# Side-chain requirements of a minibinder against ZapA

The target is the cell division protein ZapA from Eubacteriales: MSEEETYKATVRIYGEPYTIKGAVPPEHMQAVAALVDERMEQISRKAPHLSISKVAVLASFHLAHDLMKIQEDYDDLIKLLEDSHASKITNP

The starting design is a 66-residue minibinder: PLSPEERFLRRIAANFRRLLEFLRRIDEDDGDEDDEEDAREGIQLALEFVLSVVPYVRWRRRKRSS

In silico complex, binder last:
């Protein structure tokens, strides 16, 4: 219980520090922040008139979608490989 | 009691709702302009939302690999 909520990290978004806490190790929190920062920069370049708050929200939607889609694709790939193994006769 | 998956999804949904409420508020106030507090709140909410997704993805991977 305590370890699930006790990790803390200071991360930087657009050069400003944010203190976040979470159930994942600090290295993962730093990686998430870096992805958010990078995606915000990409969105700002394509839409330079959007406010920072809207850029942050859009970045989070893109990342959440990618994370969940990658997991779905991984699940689909594993299922395909399991089915191929079960029905594959010509290789082994 | 809630299943582990339902607990994860409820947390993700709660954070998503906070983002939507935030967007509605800032959009009604002055359109495309931010003050410093709105920018910080938006970034904080964005970080919290993505961080709520990560444990769910990890939990699903462990469940499948058993």
């Amino acid at each position: 219980m305590s370890e699930e909520e006790t990790y803390k990290a200071t991360v930087r978004i657009y050069g400003e520090p944010y203190t976040i806490k979470g159930a994942v190790p600090p290295e993962h929190m730093q990686a998430v922040a870096a992805l958010v920062d990078e995606r915000m920069e990409q969105i700002s370049r394509k839409a330079p008139h959007l406010s920072i708050s809207k850029v942050a929200v859009l970045a989070s939607f893109h990342l959440a979608h990618d994370l969940m889609k990658i997991q779905e694709d991984y699940d689909d790939l594993i299922k395909l490989l399991e089915d191929s193994h079960a029905s594959k006769i010509t290789n082994p | 009691p809630l299943s582990p998956e339902e607990r994860f999804l409820r947390r993700i949904a709660a954070n998503f709702r906070r983002l939507l409420e935030f967007l509605r508020r800032i959009d009604e106030d002055d359109g495309d302009e931010d003050d410093e507090e709105d920018a910080r709140e938006g970034i904080q909410l964005a970080l919290e939302f993505v961080l709520s997704v990560v444990p769910y993805v990890r939990w699903r991977r462990r469940k499948r690999s058993s």

The site combines target strands bearing I13, Y18 and I20 with target helices bearing V32, V36, A56, F61 and L67. The binder's second helix lies along this largely nonpolar surface, its first helix covers target K54, V57 and F61, and the connecting loop meets target S51 to S53.

All structures and binding effects here are computed, not measured, and may be mistaken. Each round makes substitutions in the best binder so far, called the template.

## Round 1

Changing A to G at position 39, V to I at 53 and R to Y at 64 reduces predicted binding. Glycine largely gives up the packing against target I52, isoleucine trades target M68 for A64, and tyrosine cannot keep the salt bridge to target D75. Any of these losses could contribute, and the starting design remains the template.

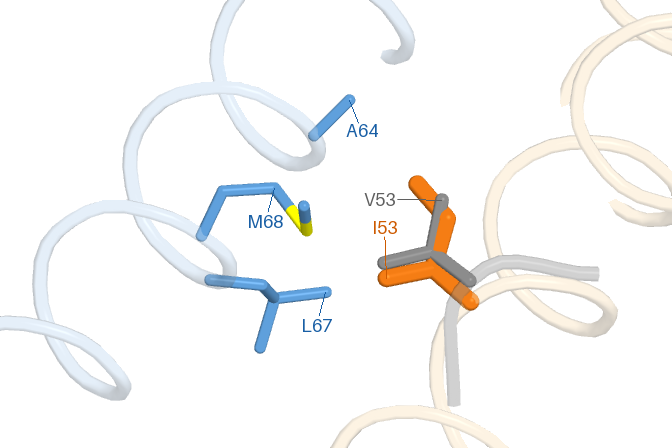
V to I at position 53 beside target A64, L67 and M68, with the old side chain gray, the new one orange and target residues blue. Each close-up shows one of several predicted models, with close polar atoms joined by dashes; the text counts only contacts that most of the models share.

## Round 2

Substituting F to Y at position 16, L to S at 20, I to V at 43 and A to K at 46 brings a large predicted impairment. No reliable binding geometry emerges. In the template, binder I43 rests among target I13, Y18, M40 and I52, and binder A46 faces target A56. Valine may underfill the first site, while lysine probably buries a charge in the second.

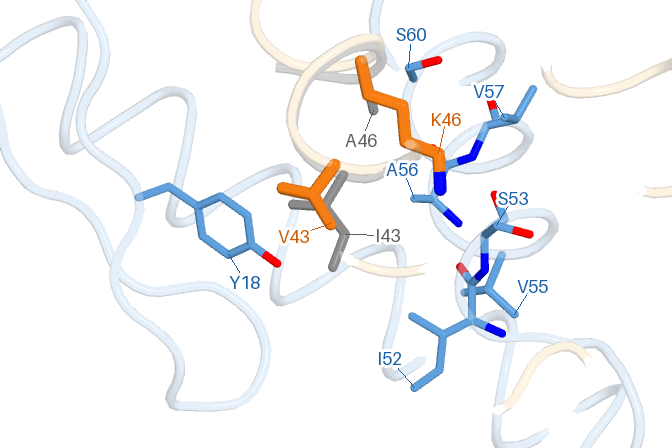
I to V at position 43 and A to K at 46, overlaid on the template's pose near target Y18, I52 and A56.

## Round 3

With D to L at position 27, D to N at 34, V to I at 54 and R to G at 61, the variant is predicted to bind far worse. Its placement is uncertain. Leucine cannot reproduce the salt bridge from binder D27 to target K54, and asparagine may alter the loop's hydrogen bonds to target I52 and S53.

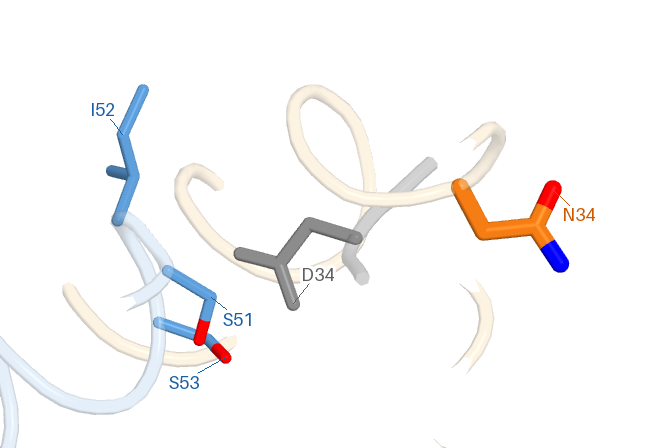
D to N at position 34, overlaid on the template's pose beside target S51, I52 and S53.

## Round 4

After R to A at position 11, E to G at 33, L to I at 51 and P to A at 55, predicted affinity stands above the template's. Binder I51 keeps target I20, M29 and V32 and adds V24, while position 55 shifts from target V24 to A23. Binder I43, L47 and V53 gain target A56, V11 and A64, respectively, although binder D34 loses its hydrogen bonds to the target.

Removing proline may regularize the helix and seat it more closely, but no substitution is tested alone. Positions 11 and 33 make no persistent target contact. All four substitutions are carried forward.

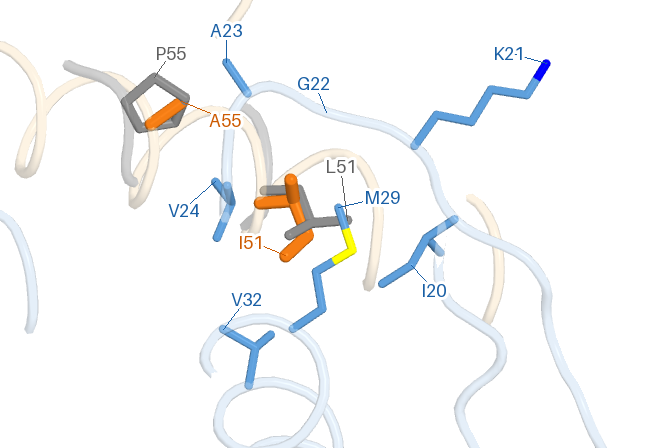
L to I at position 51 and P to A at 55, with target I20, A23, V24, M29 and V32.

## Round 5

The variant with Q to R at position 44, A to M at 46, V to L at 53 and R to I at 58 is, by the model's reckoning, a weaker binder than the template. Methionine newly reaches target V36, M40 and S60. However, position 44 loses its hydrogen bond to the target T19 backbone, position 53 leaves target L67 and M68, and position 58 exchanges target P25 and H28 for V24. These losses may outweigh the added packing.

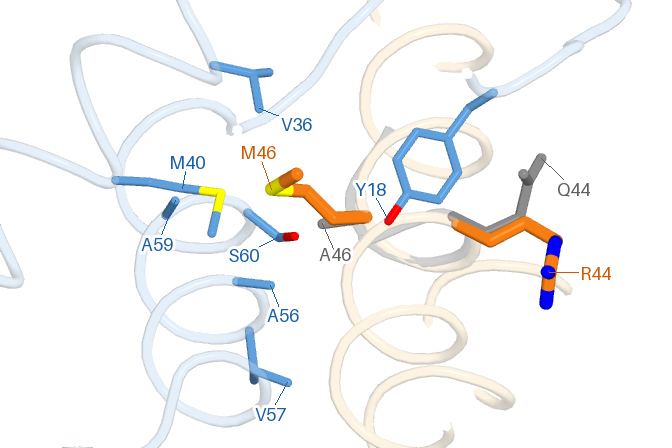
A to M at position 46 and Q to R at 44, with target Y18, V36, M40, A56 and S60.

## Round 6

With F to S at position 22, I to L at 51 and R to S at 58, computed binding falls far short of the template's. The complex cannot be modelled with confidence. Leucine at 51 is accommodated in the starting design, so suspicion falls on the serines, particularly the removal of the ring covering target S53 and V57.

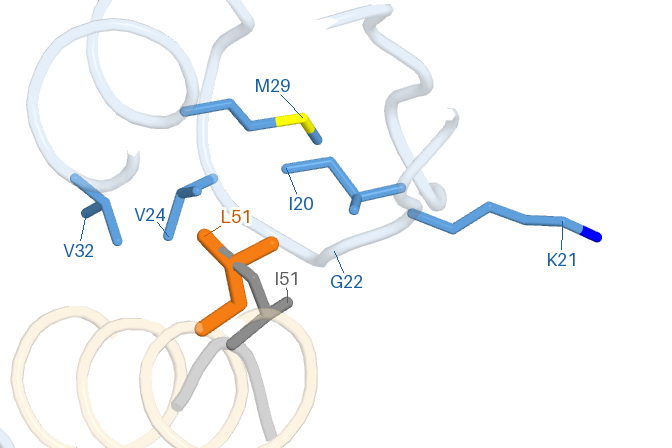
I to L at position 51 among target I20, V24, M29 and V32.

## Round 7

The effect of F to K at position 8, A to W at 46 and W to N at 59 is to reduce predicted binding sharply. No dependable pose results. Binder positions 8 and 59 have no stable target partner in the template, so the likeliest cause is an indole too bulky for the space against target A56.

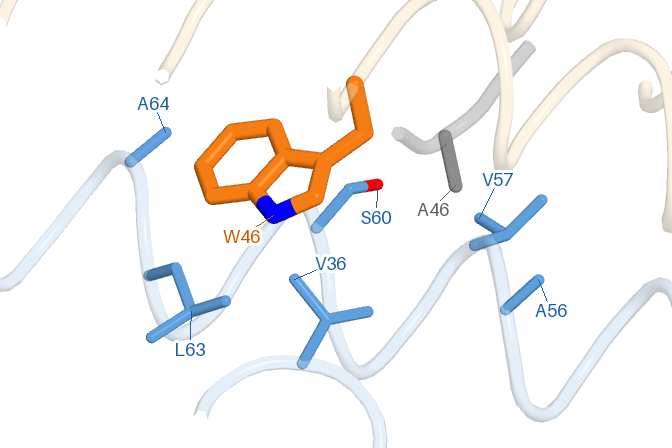
A to W at position 46 near target V36, A56, V57 and S60.

## Round 8

For I to W at position 43, V to M at 53 and V to M at 54, the prediction is severe impairment. The binder finds no clear position. Tryptophan may overfill the pocket around target Y18, M40 and I52, while flexible methionines replace compact valines lying against target L67 and M68 (position 53) and V24 and V32 (position 54).

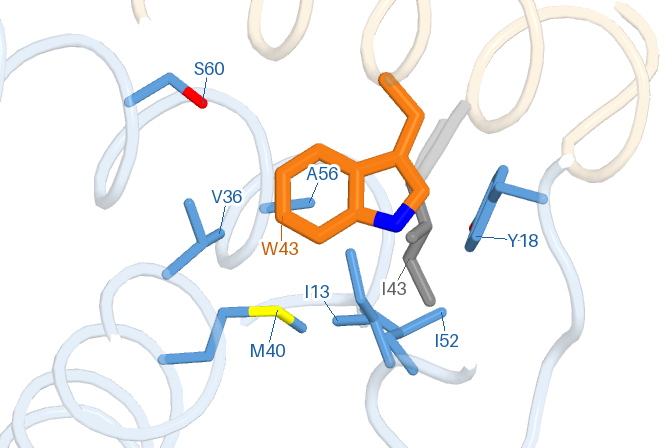
I to W at position 43 among target I13, Y18, M40 and I52.

## Round 9

Given L to F at position 19, L to W at 23, R to L at 40 and R to W at 58, the design is expected to bind much worse. Its interface is unresolved. The larger aromatics may crowd target V57 and F61 at one end and P25 and H28 at the other, and the hydrogen bond from binder R40 to the target P17 backbone is presumably lost.

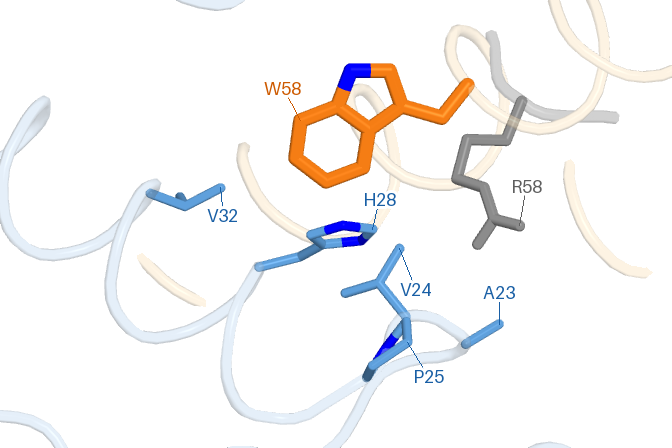
R to W at position 58 near target V24, P25 and H28.

## Round 10

Following D to N at position 38, Q to D at 44, V to N at 50 and V to I at 54, modelled affinity lies far below the template's. Without a trustworthy pose, the old contacts are the only guide. Asparagine at 50 would place an amide against nonpolar target V32 and L63, and aspartate may be too short to reach the target T19 backbone.

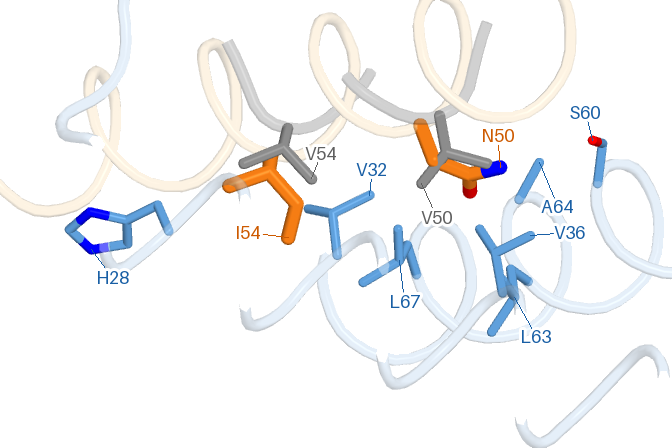
V to N at position 50 and V to I at 54, with target V32, S60 and L63.

## Round 11

The model rates the variant with F to Y at position 22, R to M at 40, Q to L at 44 and V to L at 50 a far weaker binder than the template. It has no well-defined placement. Methionine and leucine lack the polar groups with which binder R40 and Q44 can engage the target backbone at P17 and T19. Leucine at 50 may also fit poorly between target V32, S60 and L63.

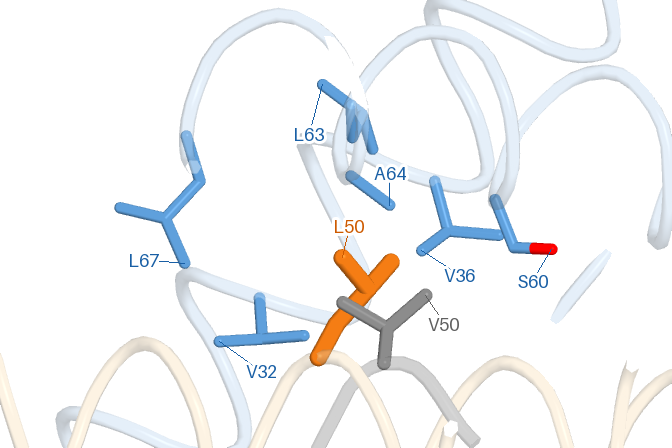
V to L at position 50 among target V32, V36, S60 and L63.

## Round 12

The variant with F to N at position 49, R to H at 61 and R to I at 64 underperforms the template in predicted binding. A hydrogen bond to target S60 replaces the ring's packing across target S60, F61 and A64, probably a poor exchange. Histidine trades a hydrogen bond with target Q71 for contact with Y74, and isoleucine forfeits the template's packing against target I78 and salt bridge to E82.

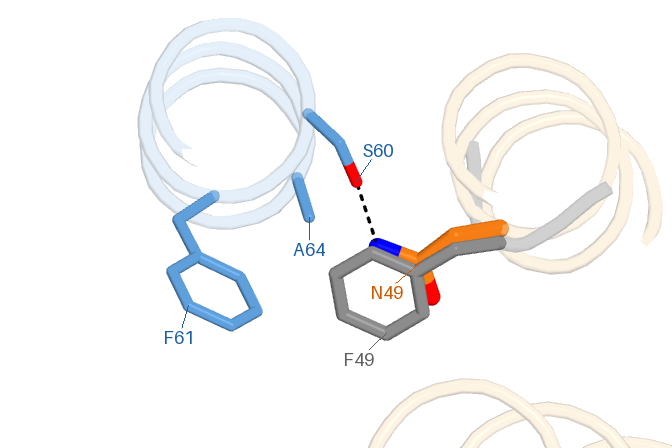
F to N at position 49 beside target S60, F61 and A64.

## Round 13

Together, L to A at position 19, W to F at 59 and R to Q at 64 boost predicted binding. Glutamine leaves target I78 and E82 to hydrogen-bond with Q71 and D75 and lie against Y74. Alanine keeps target F61 but loses V57, while binder L20 and L23 gain target F61 and K54, respectively, perhaps because the first helix settles closer. Position 59 still has no lasting target contact. The individual contributions cannot be separated, and all three substitutions enter the template.

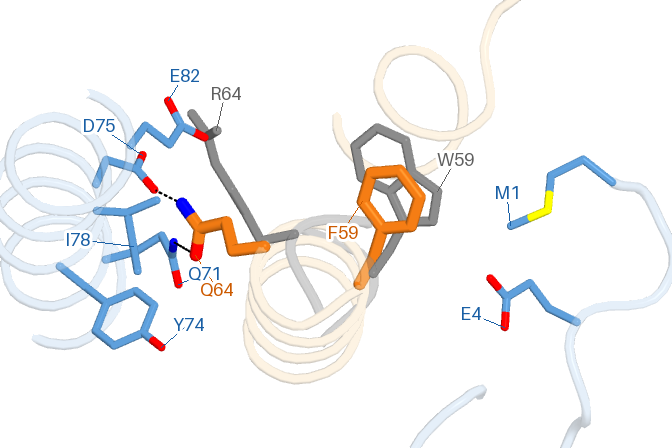
R to Q at position 64 and W to F at 59, with target Q71, Y74, D75, I78 and E82.

## Round 14

Substituting F to I at position 16, D to G at 32 and R to L at 58 makes little predicted difference to binding. Isoleucine still meets target F61, and leucine retains target V24. Hydrogen bonds to target H28 and Q71 disappear, possibly offset by new ones from binder D34 to target S53. The template is retained.

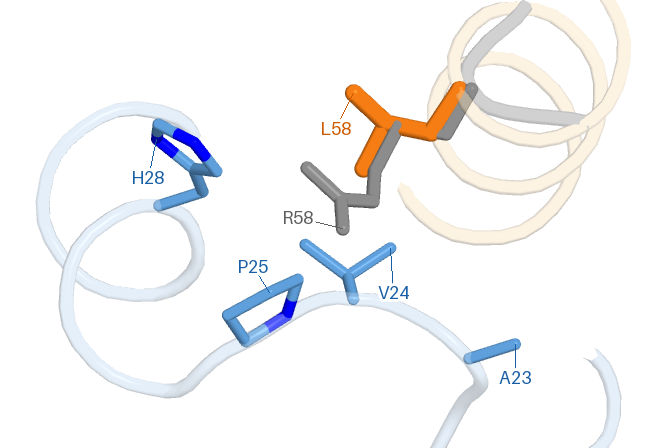
R to L at position 58 near target V24, P25 and H28.

## Round 15

With P to V at position 4, L to A at 20, R to E at 40 and I to R at 43, the variant is computed to bind far worse. No convincing complex forms. Arginine at 43 would bring charge into the hydrophobic pocket around target I13 and M40, and glutamate cannot donate a hydrogen bond to the target P17 backbone.

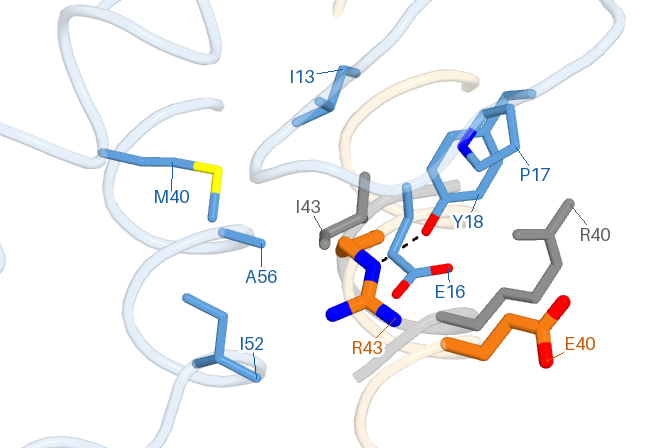
I to R at position 43 and R to E at 40, with target I13, P17, Y18 and M40.

## Round 16

After G to T at position 33, D to H at 38 and R to V at 58, expected affinity stands about level with the template's. Hydrogen bonds to target S53 and H28 are lost and packing against target V24 diminishes, while binder R7 gains a salt bridge to target E4. The lost contacts appear dispensable or compensated, and the template is unchanged.

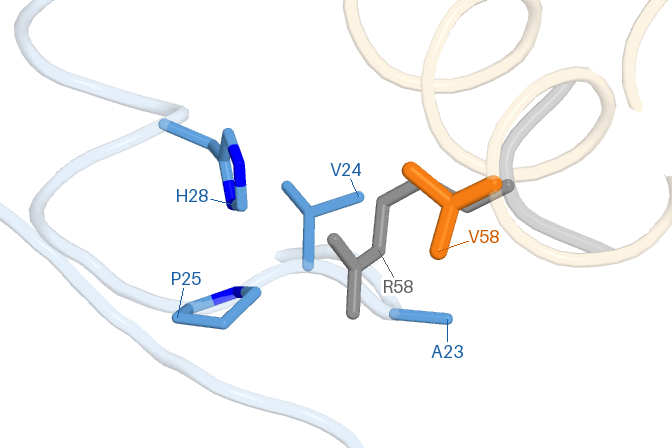
R to V at position 58 near target A23, V24, P25 and H28.

## Round 17

Changing A to I at position 19, I to W at 43 and I to V at 51 gives, by the model's estimate, a much weaker binder. Its pose is indeterminate. Tryptophan at 43 accompanies the same result in round 8, strengthening the inference that it is too large, although valine may also loosen the packing against target I20 and M29.

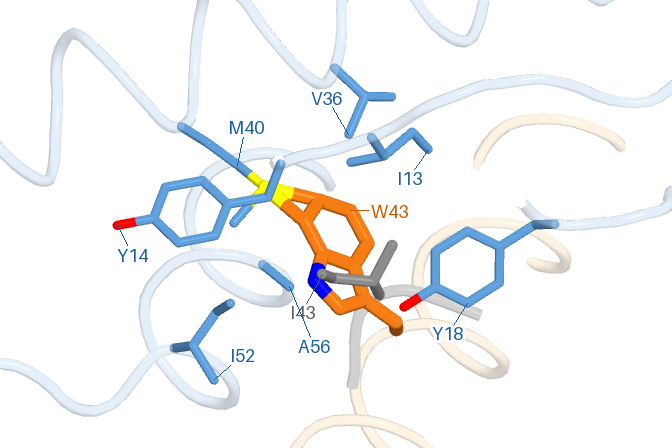
I to W at position 43 with target I13, Y18, M40, I52 and A56.

## Round 18

The variant with P to Y at position 4, I to T at 26, L to R at 47 and Y to I at 56 greatly underperforms the template in modelled binding. It cannot be placed reliably. Binder L47 sits among target V11, I13, Y18, I20, A33 and V36, where burying arginine is probably costly. Contacts with target K54 and M68 may also suffer.

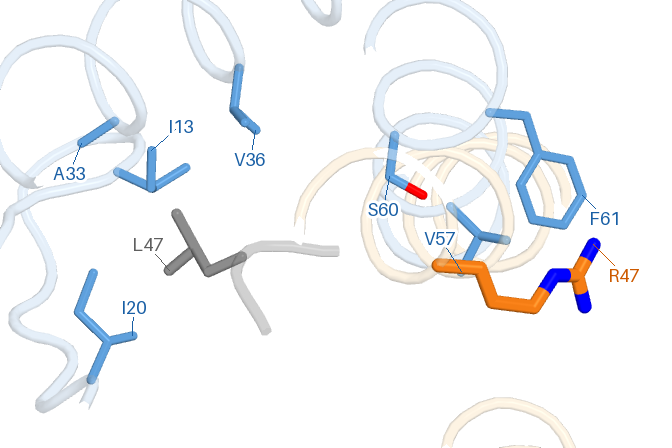
L to R at position 47, overlaid on the template's pose near target I13, I20, A33 and V36.

## What the predictions favor

The best design comes from round 13, includes the round 4 substitutions, and is predicted to bind far better than the start: PLSPEERFLRAIAANFRRALEFLRRIDEDDGDGDDEEDAREGIQLALEFVISVVAYVRFRRRKQSS

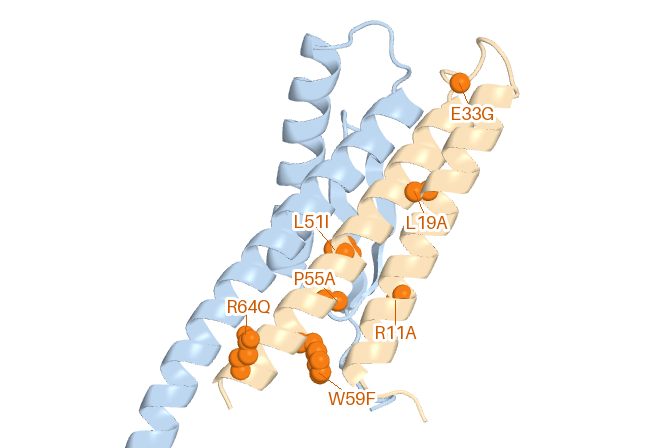
The final complex, with the target pale blue, the binder pale orange and side chains that differ from the start as orange spheres.

Because substitutions always come in groups, preferences at single positions remain inferences. The predictions favor a closely fitted nonpolar face on the binder's second helix: I43 and L47 between the target's strands and helices, a small A46, an aromatic F49, and branched V50, I51, V53 and V54, followed by alanine rather than proline at 55. On the first helix, nonpolar residues such as F22 and L23 cover target V57 and F61, and alanine suffices at 19.

Polar contacts are favored around this core: binder D27 with target K54, binder R40 and Q44 with the target's strand backbone, and binder Q64 with target Q71 and D75. Position 58 appears relatively permissive, and position 16 accepts isoleucine. The predictions disfavor charge at 43, 46 or 47, tryptophan at 43 or 46, and small polar replacements at 22, 49 or 50.